How does a small protein hold on to a helical surface that is part grease and part charge? That is the problem posed by this site on a DUF1353 domain-containing protein from Cyanophyceae, where aromatic and aliphatic side chains lie beside lysines and arginines. Our starting point is an 85-residue minibinder. Every structure and binding outcome here is computed, and none is measured.

Target: MVCNQELISKFPRAKVSYIPEEDAWTLEEEYCYEDKIKGTKIILHKGFSFDLSSIPRFLWIICGTHELSLEAPLIHDFMYMSKGGKKMYFNQKPILGNIETKEIFYSRKEADKLFRKMMQEAGVSKWRGLFGYMGVRLFGGMYWKPNQKVVDNLTMAVN

Starting binder: MKEIKFLGSTFGKNLEEHMDFIDESLDEVLEYAKRKGEPPKSPTILYDEKRNIYYYIVMGFIFEFDNLEDGVLLRVYKVLTPDDQ

Structure prediction before any mutation:
């Protein structure tokens, strides 16, 4: 019996390139995620750069490297960098992303709950998803702000 | 003998109540961290072979989990220090 993998996956996959000098990734193509609970569409533009700094490093040891998916940490980084969509500029240069519809914002708790939901959709085990959620809930607050280095990379990509 | 503040257990809770207890317990840790003036530090994870449970320990709060694959929170308590009294 042939299983149709596209029908099983409701979760779009990001295409990224690694930047060794920055220990960071850049989107090769636009990435779009629909949050059906909040009724939003989160759009990250080609060239968006991220380093997964919103995810506490001990989670990689406990849960295993890459066991939290890529796309859940990607969206989580965007939410933290943009303060849930409220800070779409840093040093007067735009963050390469958007939340449709405008004027809908995420609190840090809502961003963390979205992270948990996206890990579940990606097939991350229940226990890794829960510990991932606890990790960002408890330890993520210091990263709820624009990242200067990542934003600088984004502004270069924009011109 | 150390003093313990029991926050609760999931015994008898339905799914919604279970999730609410998880969130309430996390909020308790965050409120404690605010009162102490520091962010929570990395957790300590220990396994108790005889009870077949995992301890997730942060800022003196202990979250007890069943076996790894279910990820079910059982109970939460705080081990009190002299500064907490």
């Amino acid at each position: 019996m042939v299983c149709n993998q596209e029908l099983i996956s409701k979760f779009p996959r990001a295409k990224v390139s690694y930047i060794p000098e920055e220990d960071a990734w850049t989107l090769e193509e636009e990435y779009c995620y629909e949050d059906k609970i909040k009724g939003t569409k989160i759009i990250l533009h080609k060239g968006f750069s991220f380093d997964l700094s919103s995810i506490p490093r001990f989670l990689w040891i406990i849960c295993g490297t890459h066991e939290l998916s890529l796309e859940a940490p990607l969206i989580h980084d965007f939410m933290y960098m943009s303060k849930g969509g409220k800070k779409m500029y840093f040093n007067q240069k735009p963050i390469l992303g958007n939340i449709e519809t405008k004027e809908i914002f995420y609190s840090r708790k809502e961003a963390d709950k979205l992270f948990r939901k996206m890990m579940q959709e990606a097939g991350v085990s229940k226990w890794r998803g829960l510990f991932g959620y606890m990790g960002v809930r408890l330890f993520g607050g210091m990263y709820w702000k624009p990242n200067q280095k990542v934003v600088d990379n984004l502004t270069m990509a924009v011109n | 003998m150390k003093e313990i503040k029991f926050l609760g257990s999931t015994f008898g809770k339905n799914l919604e109540e279970h999730m609410d207890f998880i969130d309430e317990s996390l909020d308790e840790v965050l409120e404690y961290a605010k009162r102490k003036g520091e962010p929570p530090k990395s957790p300590t994870i220990l396994y108790d072979e005889k009870r077949n449970i995992y301890y997730y320990i942060v800022m003196g709060f202990i979250f007890e989990f069943d076996n790894l694959e279910d990820g079910v929170l059982l109970r939460v308590y705080k081990v009190l220090t002299p500064d907490d009294q």

Mutations are always in the binder, and each candidate is compared with the parent sequence, the best design so far.

Is L26E likely to make the binder stickier toward the target?

Prediction: No, far less sticky. L26, in the binder's first helix, rests against the target's Y133, M134, R137 and L138. With glutamate there, no reliable binding arrangement emerges. Burying a charge on this mostly greasy patch probably costs more than the nearby arginine can repay.

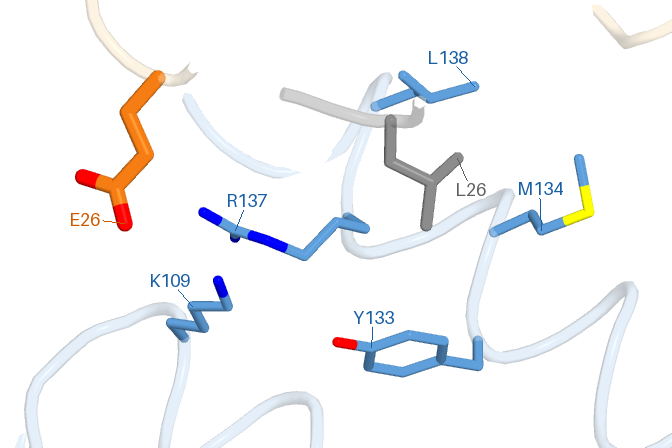
L26E overlaid on the parent's pose near target K109, Y133, M134, R137 and L138, with the old side chain gray, the new one orange and target residues blue. Here and below, any dashes link polar atoms that lie close in one sampled model; the text goes by what most predictions agree on, which may be fewer bonds.

Would V58Q hurt how this binder sticks?

Prediction: Yes, it should hurt. V58, on the third strand, only grazes the target's L138 and F139, yet the glutamine version has no convincing placement. A longer, polar side chain may suit neither those hydrophobic neighbors nor the binder's own packing.

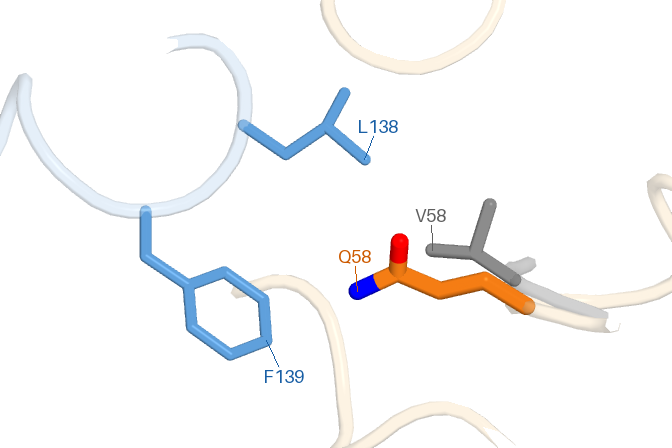
V58Q beside target L138 and F139.

Is L26Q an upgrade over the parent sequence?

Prediction: No, it's a steep downgrade. Leucine's contacts around target M134 and L138 again give way to an uncertain complex. Glutamine is neutral, so charge alone is unlikely to explain the glutamate result. Losing the nonpolar surface fits both.

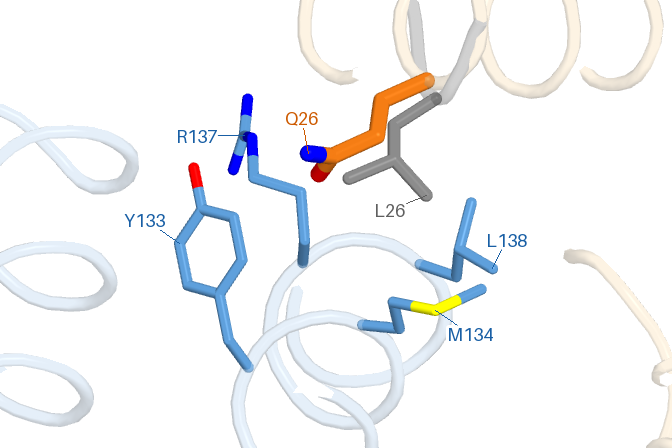
L26Q overlaid on the parent's pose near target Y133, M134, R137 and L138.

If L26P went into the binder, would the complex be more or less stable?

Prediction: Much less stable, with no dependable pose. Proline cannot match leucine's reach toward the target. It also lacks the backbone hydrogen that a helix uses for bonding, so it may distort the first helix too.

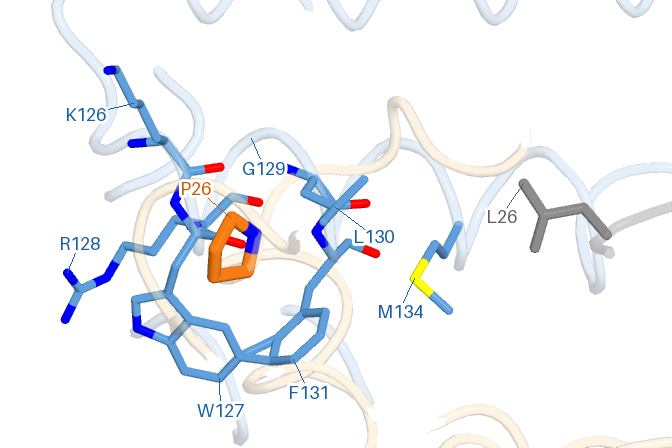
L26P overlaid on the parent's pose, with target K126 through F131 and M134.

Are L26K and V58S together likely to make the binder stickier?

Prediction: No, far less sticky. Both original side chains border the target's L138, and with both made polar the binder finds no clear seat. Lysine may also be repelled by target R137, though the two mutations cannot be judged separately.

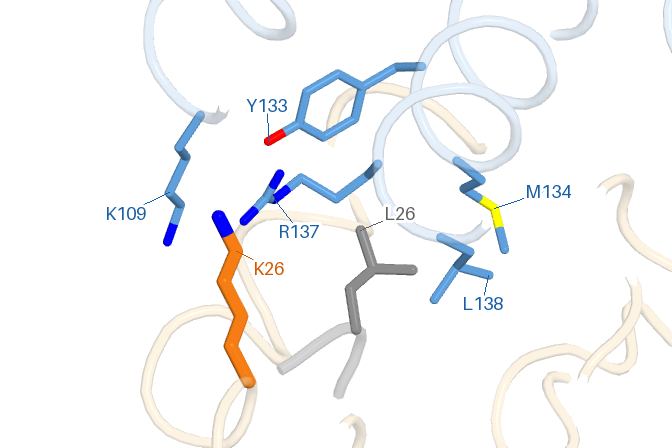
L26K overlaid on the parent's pose near target K109, Y133, M134, R137 and L138.

Would G71R hurt the binder's hold?

Prediction: No, it should actually help. G71, on the fifth strand, makes only glancing contact with the target's W127 and L130. Arginine lies against W127, and its long chain and flat, charged tip are plausible partners for an aromatic ring. G71R joins the parent sequence.

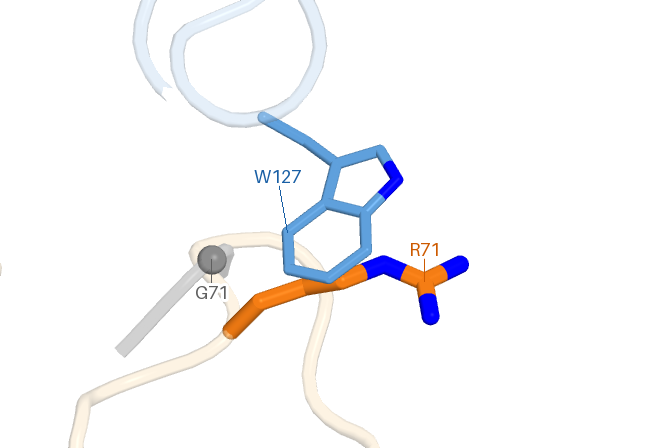
G71R beside target W127.

Is the pair L15Q and I22E an upgrade for binding?

Prediction: No, it's a major downgrade. L15 and I22 both reach from the first helix to the target's L130, and the polar pair yields no trustworthy complex. Stripping hydrophobic cover from that leucine is a likely cause, but either mutation could be responsible.

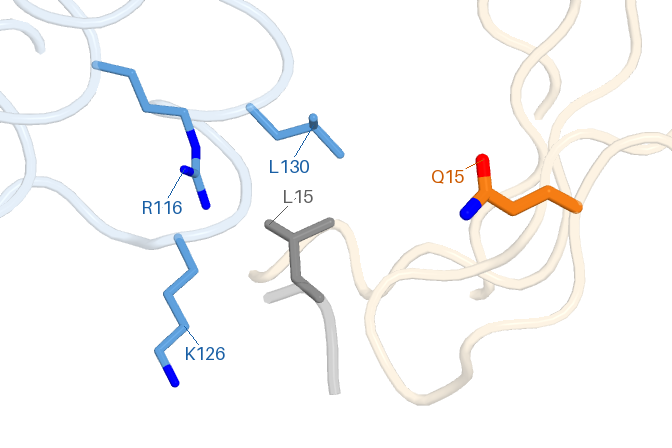
L15Q overlaid on the parent's pose near target R116, K126 and L130.

With L26W, would the complex be more or less stable?

Prediction: Much less stable. Tryptophan is hydrophobic, yet the binder has no settled position with it. Its rigid double ring is probably too large for leucine's space by target M134 and L138. Taken together, the mutations here suggest that shape matters alongside greasiness.

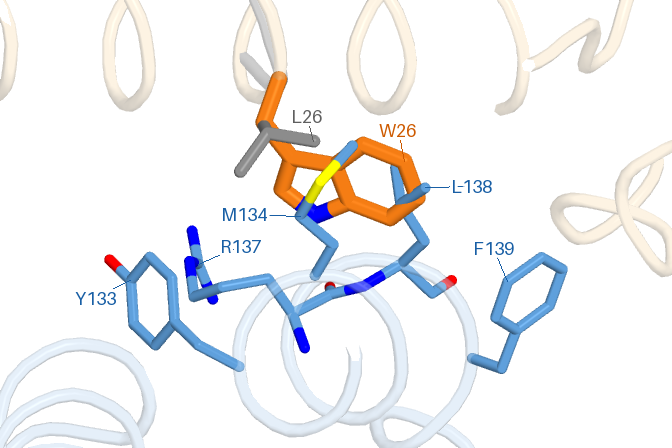
L26W overlaid on the parent's pose near target Y133, M134, R137, L138 and F139.

Is D70E likely to make the binder stickier?

Prediction: No, binding is likely about unchanged. The loop residue D70 just brushes the target's K126 and W127. The longer glutamate reaches K126 and forms a salt bridge, while binder D23 gains contact with target K109. Water may compete for these charges, leaving little net benefit. The parent keeps D70.

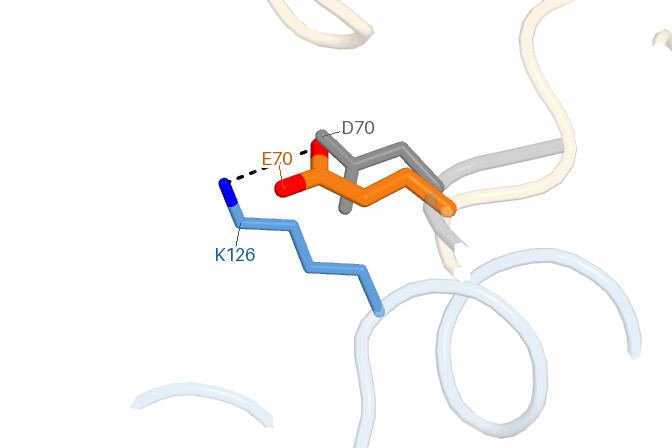
D70E beside target K126.

Would I22Y hurt how the binder sticks?

Prediction: Yes, it should hurt badly. Isoleucine fits against the target's L130, whereas tyrosine leaves the docking unresolved. Given the earlier candidate containing I22E, this helix position seems to prefer a compact, nonpolar side chain.

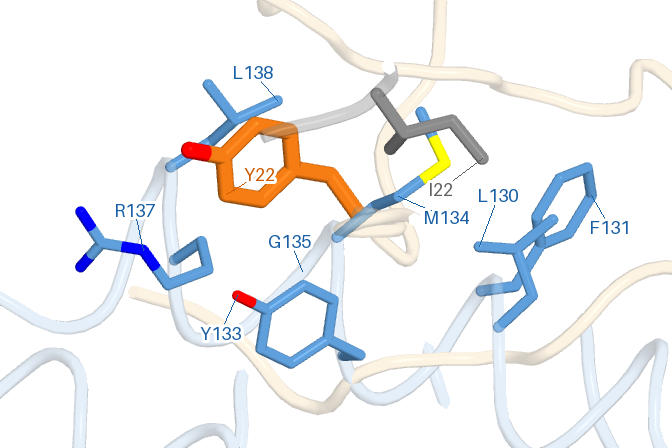
I22Y overlaid on the parent's pose near target L130, F131, Y133, M134, G135, R137 and L138.

Is E16V with S42Y an upgrade over the parent sequence?

Prediction: No, it's a large downgrade, without a credible pose. E16, in the first helix, forms a salt bridge with target R116 and a hydrogen bond with Q120, and valine can make neither. The loop residue S42 skims target F58 and F139, where tyrosine might be crowded. Their separate effects are unknown.

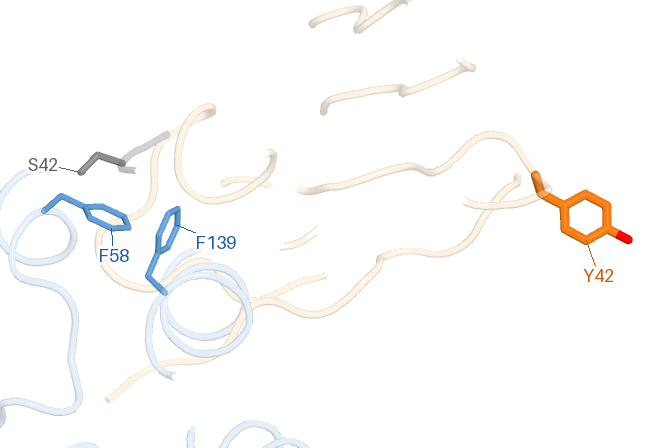
S42Y overlaid on the parent's pose near target F58 and F139.

If E16L went in alone, would the complex be more or less stable?

Prediction: Much less stable, and its geometry becomes uncertain. Like valine, leucine offers target R116 and Q120 no polar partner. This stretch of the target appears to need charge pairing, which extra grease cannot replace.

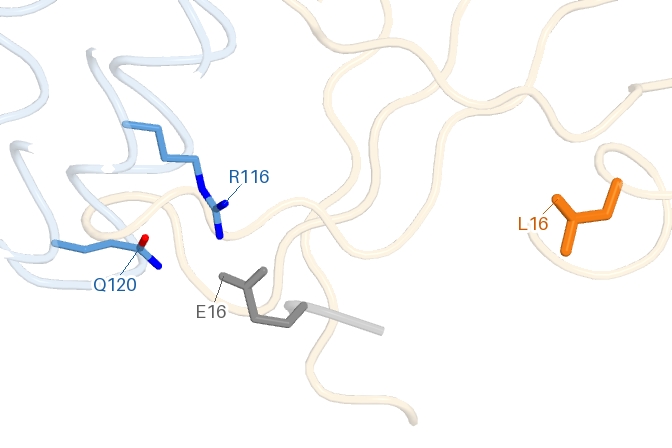
E16L overlaid on the parent's pose near target R116 and Q120.

Are D23N and D27E likely to make the binder stickier?

Prediction: No, far less sticky. On the first helix, D23 pairs with target K113 and both hydrogen-bonds to and leans on Y133, while D27 pairs with K109 and R137. The candidate has no well-defined pose. One mutation removes a charge and the other extends its reach, and either could upset this network.

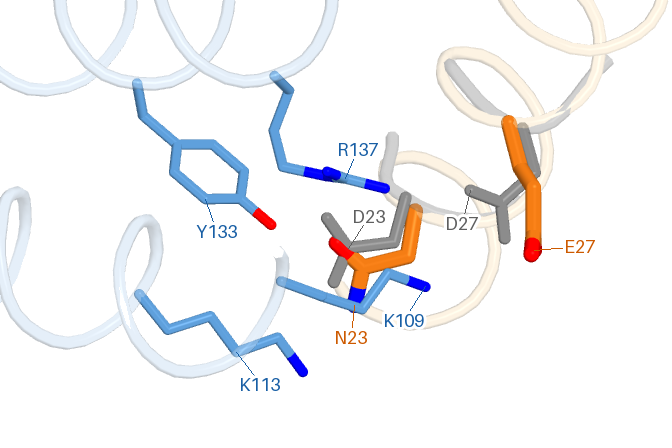
D23N and D27E overlaid on the parent's pose near target K109, K113, Y133 and R137.

Would E69D hurt the binder's hold?

Prediction: No, it should help. E69, in a loop, is in faint contact with target W127, and the shorter aspartate has no lasting target contact. Elsewhere, binder L15 gains target K126 and W127, and binder Y54 gains W127. Meanwhile, binder L26 loses target Y133, F65 loses M134, and R71 loses W127. The binder may be settling differently, but these trades don't clearly explain the gain. E69D is carried forward.

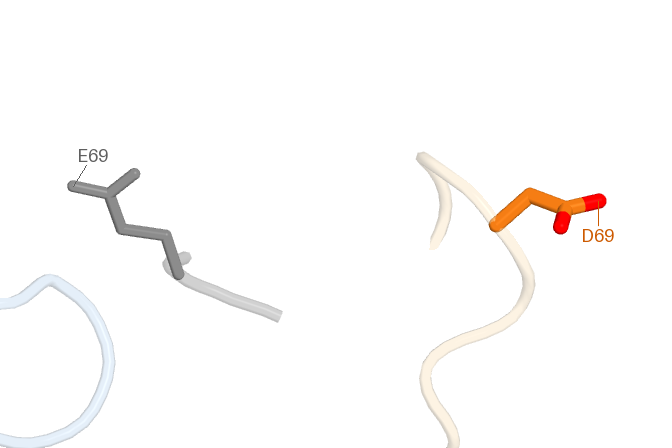
E69D with the old binder overlaid on the new pose, and no target residue close enough to draw.

Is P43S with Q85N an upgrade for binding?

Prediction: Yes, it's an upgrade. The loop residue P43 rests on target F58 and F139, and serine keeps only F139. Position 85, at the chain's end, has no consistent target contact before or after. Binder Y56 gains target L138, perhaps because a more flexible loop lets the strands adjust. Neither mutation can take the credit alone, and both enter the parent sequence.

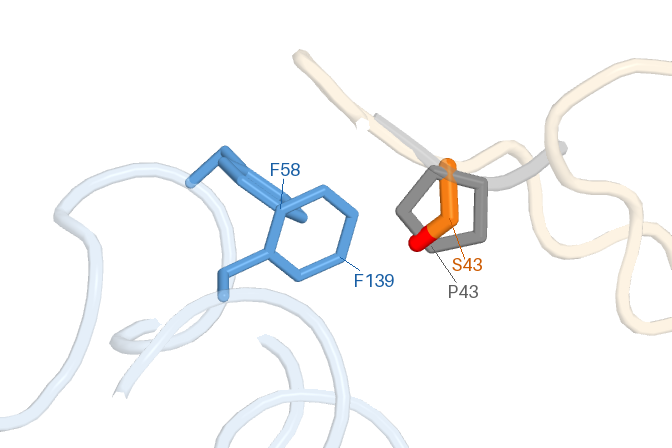
P43S beside target F58 and F139.

With Y54K and V72I, would the complex be more or less stable?

Prediction: About equally stable. On the third strand, lysine touches target W127 and F131 as tyrosine does, presumably through its hydrocarbon stem. On the fifth, isoleucine preserves valine's contact with W127. The parent sequence stays as it is.

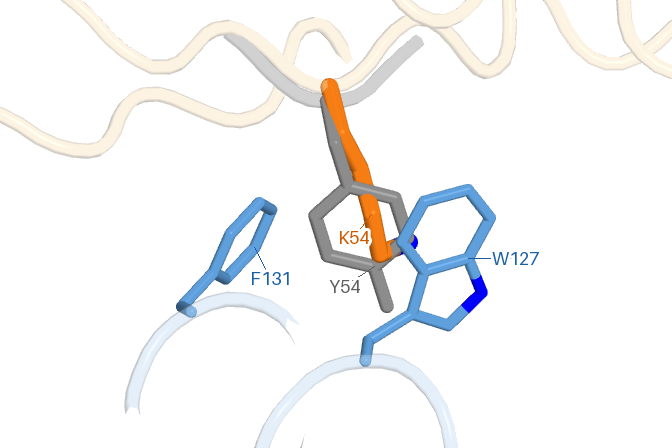
Y54K beside target W127 and F131.

The best design overall carries P43S, E69D, G71R and Q85N. It is predicted to bind far better than the starting binder, with a confidently modelled interface.

Final binder: MKEIKFLGSTFGKNLEEHMDFIDESLDEVLEYAKRKGEPPKSSTILYDEKRNIYYYIVMGFIFEFDNLDDRVLLRVYKVLTPDDN

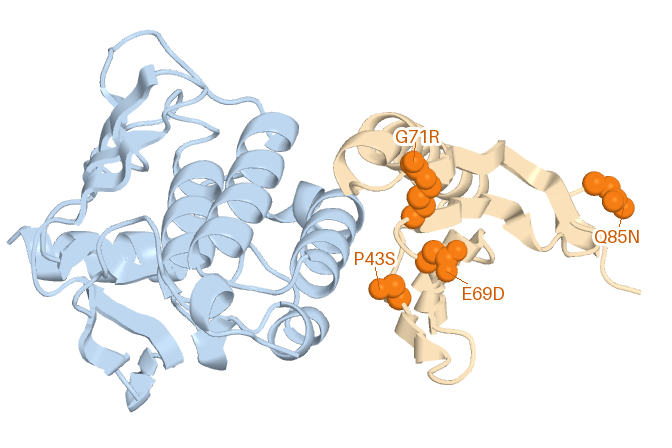
The whole final complex, with the target pale blue, the binder pale orange and side chains that differ from the start as orange spheres.

So what does this target want? The predictions favor well-fitted hydrophobic side chains along the binder's first helix: L15, M19 and I22 on target L130, and L26, V29 and L30 around target L138. The binder's strands add Y54, Y56, F63, F65 and V72 across target W127, F131 and M134, with V58 beside L138. Alongside this greasy center, the models favor acids, with binder E16 facing target R116 and D23 facing K113 and Y133.

Nearby positions appear more adaptable. The predictions favor arginine at 71 and aspartate at 69, although neither holds a steady target contact in the final model, and serine at 43 in combination with asparagine at 85. They disfavor polar residues or proline at 26, glutamine at 58, large aromatics at 22 or 26, hydrophobic replacements at 16, and the paired change D23N with D27E.